# Side-chain swaps in a nanobody against the sol1 ARID domain

The starting design is a 117-residue nanobody (VHH) that has no well-defined position on its target in the predicted complex. That target is the ARID domain of sol1, a subunit of the SWI/SNF chromatin-remodeling complex of Schizosaccharomyces pombe. None of these binders was made or assayed, so all structures and binding effects are predictions.

Target sequence: AASFDKFMVSLISFMEKRGTPIKSYPQINNTPINLMMLYALVMRAGGSRQVSAHNFWPKISASLGFPSPDAISLLIQYYNSYLLPYEEAWL

Starting design: QLQLVESGGGLVQAGGSLRLSCTASGSYFLIGWFRQGPGKEREFVAVISSSGGSSYYVDSVKGRFTISRDNAKNTLYLQMNSLKSEDTAVYYCAAIKGRWTLYFDYWGKGTRVTVSS

Predicted structure:
């Protein structure tokens, strides 16, 4: 709980400072995506470029509770929109 | 419905200090300050979590402004030191009420700060 709140504050603040404020919380099938867990899974796997290069997106999506192929493509789009700039800032 | 009421704005000389307050009528996840200078777009200034454990600042105010909370009064503060003419703006208190809302959807009316040279 505390680490999730800390992560969300950091992400929201980063996007506000960047001039690209978040306008809505990303969902798949009316289920909010756990952005902290998504980021953690991607970074544990070496970052989004590594995840794509080794085709780890299906495993990551399934781990978050979204195993369908349609959900995988949405998850990638949301990562690129909400988290990729954040990932790149920490490189 | 969450209401936010700012106070503490005024005229101050460059190099001076001013303390802004924002009283909230209910709970929130994240609360902070934005400002809009003459002819400029509204910009982020500082934010603090409802727990008070996490705060973030825009680079232009880092080291000069301090955001804080008084939980007993449900009041947010912005201590502004070493004020510069470019800090002249209407300062807005804004909040994110729910953890699943990623944008500031509650806004105060603003309080005017003028920094004279």
């Amino acid at each position: 709980a505390a680490s999730f709140d800390k992560f969300m504050v950091s992400l929201i603040s980063f996007m506000e400072k960047r001039g690209t404020p978040i306008k809505s919380y990303p969902q798949i099938n009316n289920t909010p995506i756990n952005l902290m867990m998504l980021y953690a899974l991607v970074m544990r796997a070496g970052g989004s470029r590594q995840v794509s290069a080794h085709n780890f997106w299906p495993k990551i999506s399934a781990s978050l509770g979204f195993p369908s192929p349609d959900a995988i493509s949405l998850l990638i789009q949301y990562y690129n929109s909400y988290l990729l700039p954040y990932e790149e800032a920490w490189l | 419905q969450l209401q936010l009421v700012e106070s503490g704005g005024g005229l101050v000389q460059a190099g001076g200090s001013l303390r802004l307050s924002c009283t909230a009528s209910g709970s929130y996840f994240l609360i902070g300050w934005f400002r809009q200078g003459p002819g400029k777009e509204r910009e982020f200034v500082a934010v603090i979590s409802s727990s008070g454990g996490s705060s973030y600042y825009v680079d232009s105010v880092k080291g000069r402004f301090t955001i804080s909370r008084d939980n007993a009064k449900n009041t947010l503060y912005l201590q502004m030191n070493s004020l510069k003419s470019e800090d002249t703006a209407v300062y807005y208190c804004a909040a994110i009420k729910g953890r699943w809302t990623l944008y500031f959807d509650y806004w105060g009316k603003g309080t005017r700060v003028t920094v004279s040279s």

Residues are numbered sequentially along each chain, without an antibody numbering scheme, and CDR1, CDR2 and CDR3 are the nanobody's variable loops. Every swap is in the binder. Each variant is compared with the template, meaning the best design so far, which at first is the starting design.

Variant 1. S55T+R99K ranks about level with the template. The first swap adds a methyl group to a small polar side chain in CDR2, and the second keeps a positive charge in CDR3 while trading a broad guanidinium group for a compact amine. Neither design is placed reliably enough to assign contacts, and the pair is not kept.

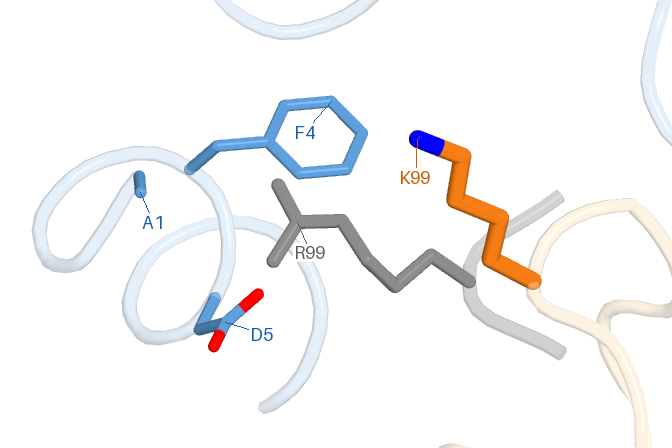
R99K near target A1, F4 and D5, with the old side chain in gray, the new one in orange and the target's residues in blue. In every panel, a dashed line is a polar contact in that particular model; the text counts only contacts that most of the models share.

Variant 2. Y56L ranks lower. At the end of CDR2, an aromatic ring with a hydroxyl gives way to a branched hydrocarbon that cannot form side-chain hydrogen bonds. The loss of polarity may matter, but the binder's position is uncertain before and after, so this is only a guess. The template keeps Y56.

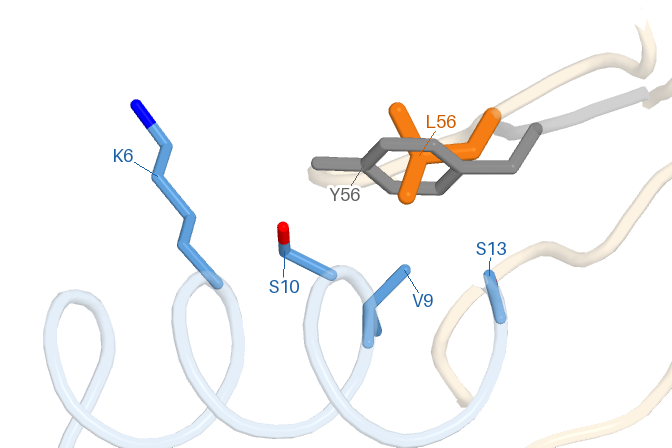
Y56L with target residues K6, V9, S10 and S13.

Variant 3. S49V+S54V leaves predicted binding essentially unchanged. Both swaps make the CDR2 region greasier, which can help when a hydrophobic partner lies within reach. Here the binder still finds no definite seat on the target, and both serines stay.

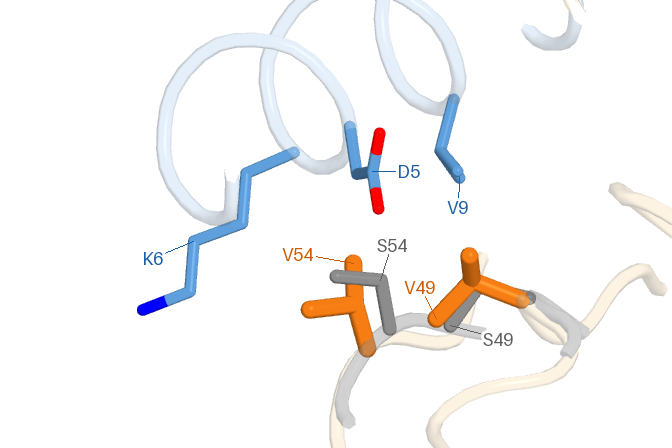
S49V and S54V shown with target D5, K6 and V9.

Variant 4. L30F+Y103M is inferior by the score. CDR1 gains an aromatic ring, while CDR3 exchanges one for a flexible methionine. With no dependable model of either complex, the cost cannot be traced to a contact or to one swap, and both are dropped.

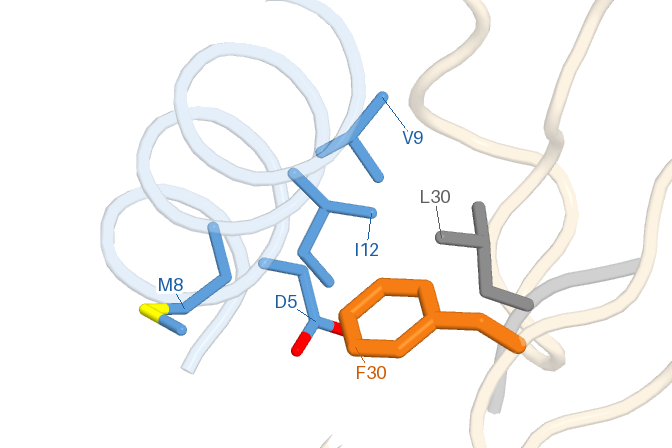
L30F alongside target D5, M8, V9 and I12.

Variant 5. L30W+W100L is predicted to diminish binding. In effect, a tryptophan in CDR3 and a leucine in CDR1 change places, so the composition is the same but the bulk is distributed differently. The docking remains unresolved, leaving open whether position 30 is crowded or position 100 misses its ring. The template stands.

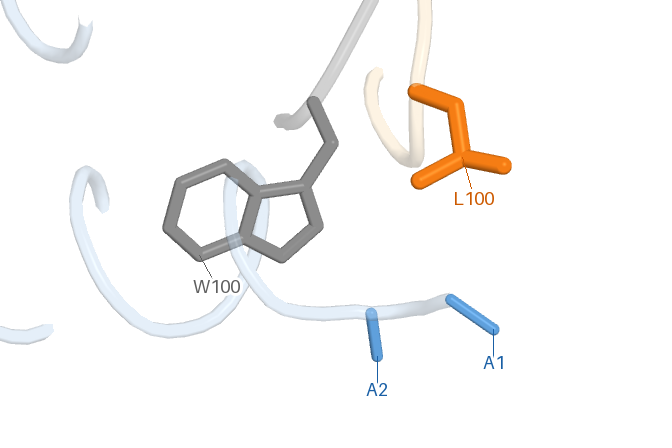
W100L with target A1 and A2, the old binder laid onto the new pose.

Variant 6. W100V+F104T ranks below the template. Two large aromatic side chains in CDR3 become small, beta-branched ones, which plausibly leaves the loop less surface to bury against the target. There are no trustworthy contacts to check that idea against, and neither swap is retained.

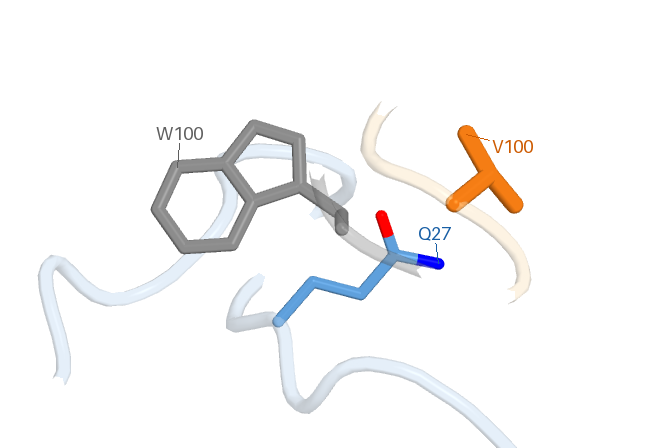
W100V and target Q27, with the old binder superimposed on the new pose.

Variant 7. R99K alone is predicted to boost binding. The binder now takes up a well-defined position, with its K99 lying against F4 in a helix of the target. Lysine has a chain of methylene groups beneath its charge, and this slimmer shape may fit beside the aromatic ring better than arginine does. The same swap brought no gain in variant 1, which suggests that S55T offset it there. The R99K design becomes the template.

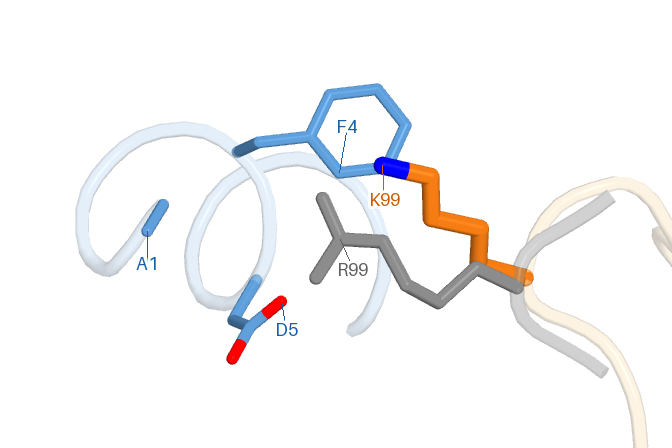
R99K shown with target A1, F4 and D5.

Variant 8. S54W ranks lower than the new template. Binder S54 rests against V9 on the target helix, and with tryptophan there the complex loses its defined arrangement. A likely reading is that CDR2 approaches the helix too closely to fit an indole ring. S54 stays.

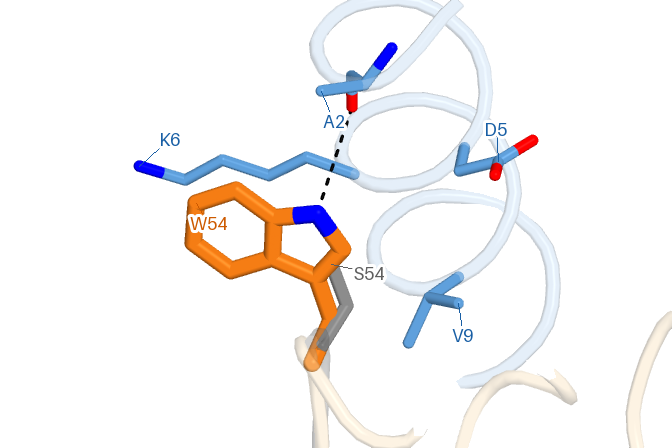
S54W with target A2, D5, K6 and V9.

Variant 9. W100T+Y103F is neither superior nor inferior by the score. In the template, binder W100 lies against target Y25 and P32, and binder Y103 against target I22 and K23, all in loop regions of the target. Removing the indole and the tyrosine hydroxyl makes the placement uncertain, so the contacts do not explain the level result. The template is unchanged.

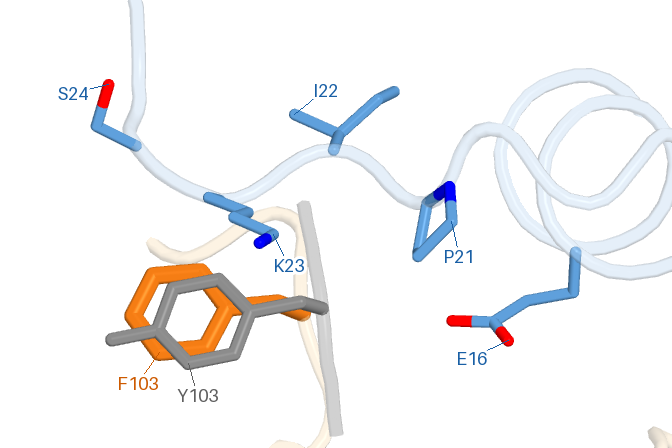
Y103F with target E16, P21, I22, K23 and S24.

Variant 10. With K99R+T101G, predicted binding diminishes. Binder K99 had been leaning on target F4, and binder T101 only grazing target I12 and Y25, but the variant has no reliable placement. Restoring arginine undoes the swap that helped in variant 7, and glycine may loosen CDR3 as well. Their shares cannot be separated, and both are discarded.

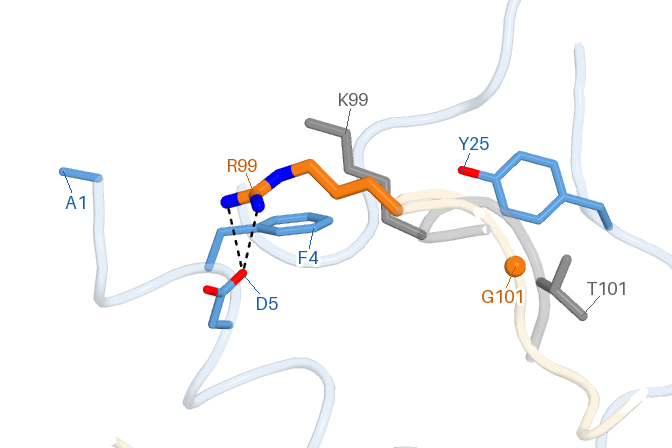
K99R and T101G with target A1, F4, D5 and Y25.

Variant 11. S54W+L102V is inferior by the score. Beforehand, binder S54 meets target V9, while binder L102 nestles among target I12, I22, Y25 and L35, a hydrophobic patch. Afterward, the binder's position is in doubt. Valine has a shorter reach than leucine, but S54W already ranks lower alone, so little can be concluded about L102V. Neither is kept.

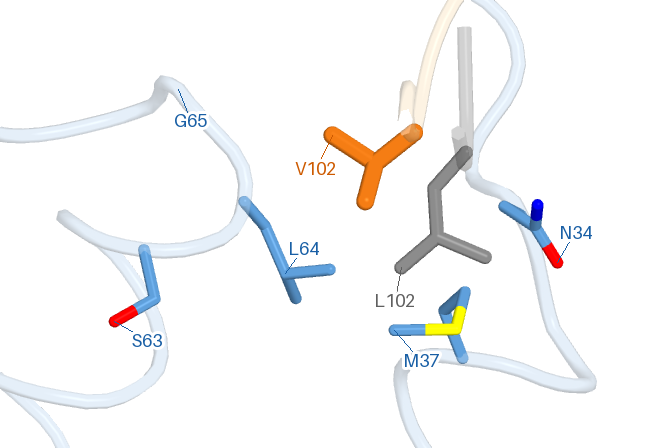
L102V with target N34, M37, S63, L64 and G65, the old binder laid onto the new pose.

Variant 12. S51Y+Y56Q ranks higher. Binder position 51 only brushes target D5, whether it holds serine or tyrosine. At position 56, tyrosine lay against target S13, and glutamine reaches both S13 and V9. Next door, the backbone of binder Y57 gains a hydrogen bond to target K17, while binder Y103 loses its contact with target I22. A narrower, flexible polar side chain may let this stretch settle along the helix, although a contribution from Y51 cannot be excluded. Both swaps join K99 in the template.

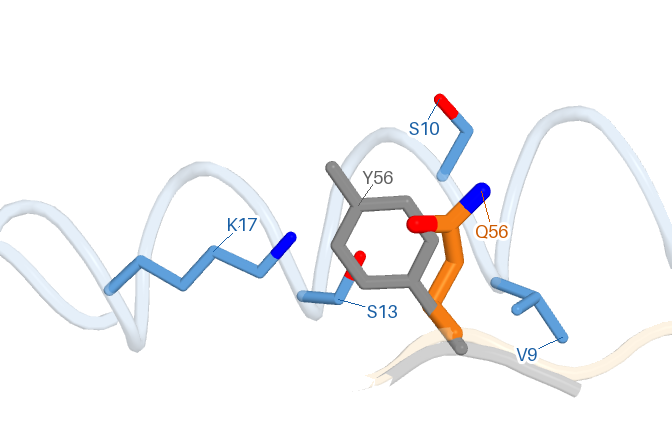
Y56Q with target V9, S10, S13 and K17.

Variant 13. Q56Y+L102M ranks far lower. In the template, binder Q56 contacts target V9 and S13, and binder L102 sits among target M8, I12, I22, Y25, L35 and Y82. The variant no longer docks in a definite way. The return of a bulky ring at 56 may disturb the fit along the helix, and methionine may suit the patch less well than leucine, but the two effects are entangled. The template stands.

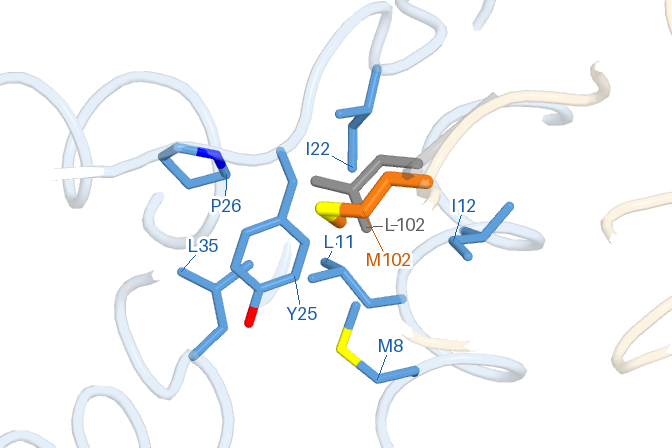
L102M among target M8, L11, I12, I22, Y25, P26 and L35.

Variant 14. S55V+Q56S makes no appreciable difference to the ranking. Binder position 55 skims target V9 before and after. Serine at 56 replaces glutamine's packing with hydrogen bonds to target S13 and K17, and binder L102 and Y103 both pick up contact with target S24. New hydrogen bonds need not bring a net gain, since polar groups must give up water to form them and some packing is lost here too. The pair is not adopted.

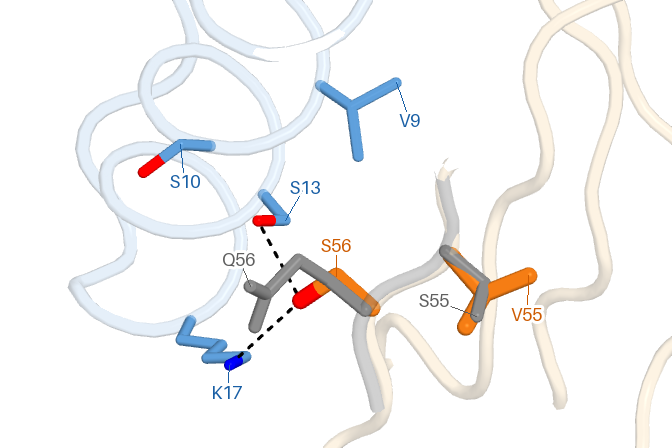
S55V and Q56S with target V9, S10, S13 and K17.

Variant 15. S49R is predicted to diminish binding sharply. Binder S49 sits against target D5, so a positive charge might seem a natural partner, yet with arginine the binder loses its defined position. The long side chain probably lacks room, and it may also be repelled by target K6. Opposite charges help only where the geometry lets them meet. S49 stays.

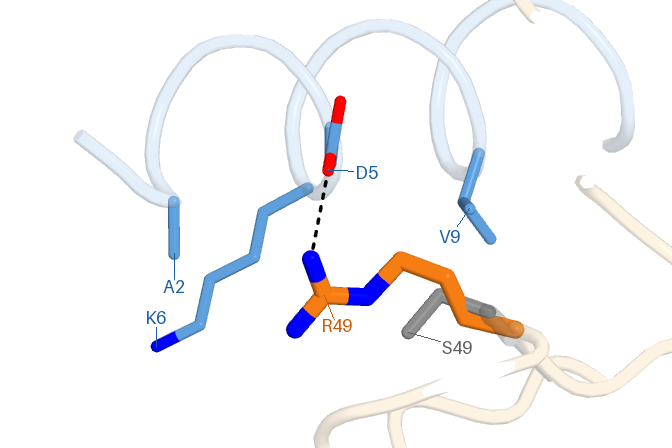
S49R with target A2, D5, K6 and V9.

Variant 16. S55T+Y103K ranks lower. Binder position 55 still makes only glancing contact with target V9, and lysine at 103 lies against target K23 as tyrosine did. Elsewhere, binder L30 gains target I12, and binder L102 gains target S24 but loses Y82. Setting one lysine beside another is a plausible cost, though variant 1 casts suspicion on S55T too. Neither swap is carried forward.

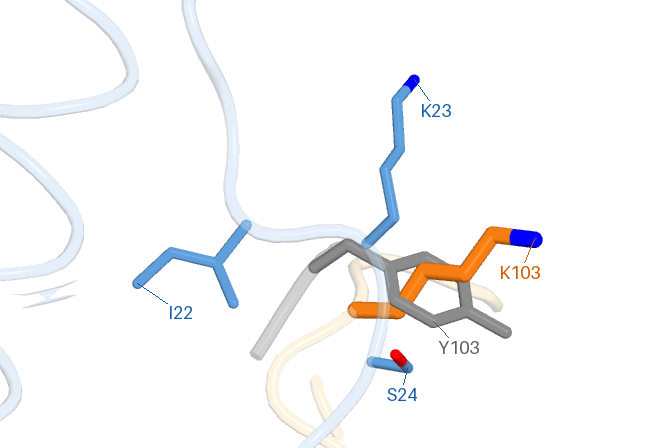
Y103K with target I22, K23 and S24.

Variant 17. Q56S+L102Q is far superior by the score. Binder S56 again trades packing for hydrogen bonds to target S13 and K17. Position 102 leaves the hydrophobic patch, and its glutamine only grazes target K23 and S24. Other parts of CDR3 engage: T101 forms a backbone-to-backbone hydrogen bond with target Y25, W100 meets target F4, and K99 makes a salt bridge with target D5. Binder F29 loses target F4, and binder I96 loses target I12. Since Q56S brought no gain in variant 14, a reasonable inference is that a polar residue at 102 lets CDR3 settle differently, although no variant tests L102Q alone. Both swaps enter the template.

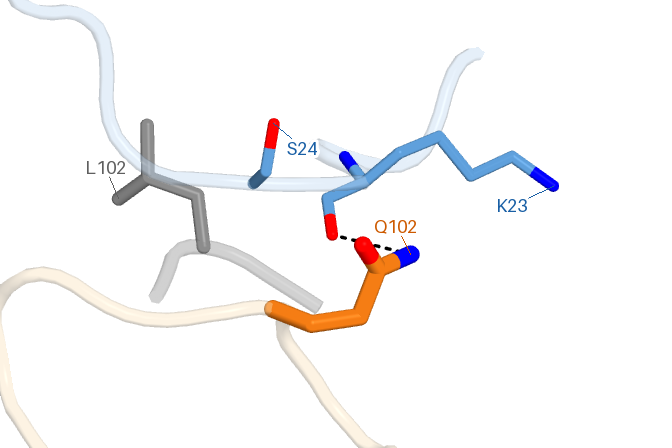
L102Q with target K23 and S24, the old binder overlaid on the new pose.

Variant 18. T101G+Q102L is predicted to diminish binding greatly. Leucine returns to the patch, against target M8, I22, Y25, P26 and L35, while G101 loses the backbone hydrogen bond to target Y25 and only skims that region. The K99 salt bridge to target D5 disappears, as does the contact of binder Y103 with target M8. Binder F29, S49 and I96 regain packing, and binder K62 moves away from the like charge of target K17, but these changes evidently do not compensate. Burying leucine may compete with a better loop arrangement, though glycine's flexibility could also be responsible. The template is retained.

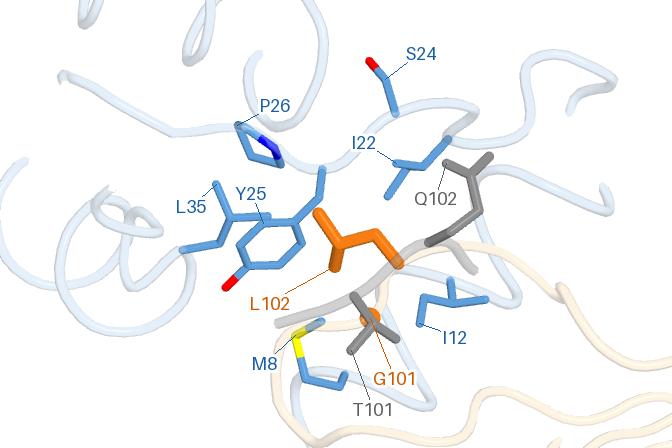
T101G and Q102L with target M8, I12, I22, S24, Y25, P26 and L35, the old binder laid onto the new pose.

Variant 19. F29N+Y103V ranks far below the template. Binder F29 had covered target D5 and M8, while binder Y103 lay across target M8, I12, I22 and Y25 and shared a backbone hydrogen bond with target K23. Without the two rings, the binder has no dependable placement. Asparagine and valine probably cover this largely hydrophobic surface poorly, but the loss cannot be divided between them. Both swaps are rejected.

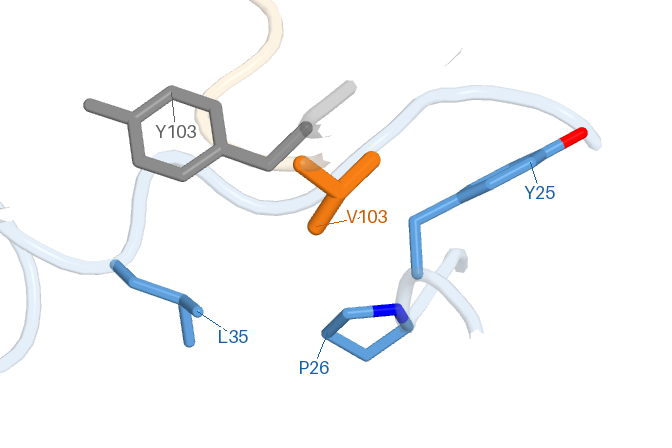
Y103V with target Y25, P26 and L35, the old binder superimposed on the new pose.

The best design overall is variant 17, which carries S51Y+Y56S+R99K+L102Q relative to the starting design. It ranks far higher than the start, and its interface is predicted with confidence.

Final design: QLQLVESGGGLVQAGGSLRLSCTASGSYFLIGWFRQGPGKEREFVAVISSYGGSSSYVDSVKGRFTISRDNAKNTLYLQMNSLKSEDTAVYYCAAIKGKWTQYFDYWGKGTRVTVSS

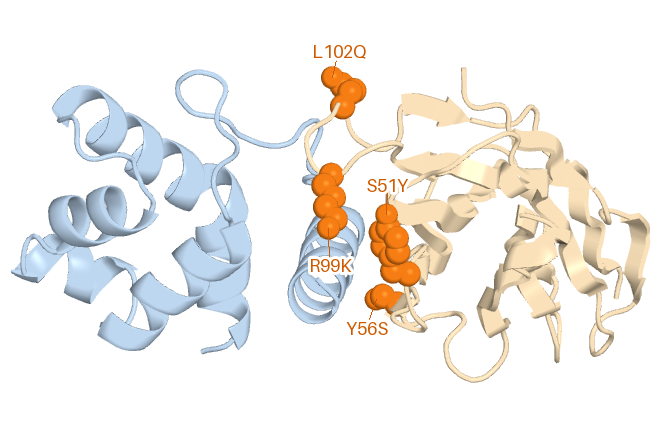
The whole final complex, with the target in pale blue, the binder in pale orange and the side chains that differ from the start as orange spheres.

The predictions favor a binder that covers the target's helical face from F4 to K17 and pairs with the backbone of the adjoining loop. Aromatic side chains do much of the covering. Binder Y103 spans target M8, I12, I22 and Y25, binder W100 meets target F4, Y25 and P32, and binder F29 lies over target D5 and M8. Binder L30 and F104, with framework residues F34 and F44, extend the contact along the helix. In CDR3, the backbones of W100, T101 and Y103 form hydrogen bonds with target Q27, Y25 and K23, respectively.

Around that core, the predictions favor lysine at binder position 99, beside target F4 and D5, and small side chains at 49 and 54. They also favor serine at 56, bonding to target S13 and K17, in combination with polar glutamine at 102. Y51 is carried along without separate evidence of benefit. The clearest things to avoid are arginine at 49 and tryptophan at 54. Paired swaps also argue against removing the ring at 103, putting glycine at 101 or restoring leucine at 102, however well that leucine appears to be buried.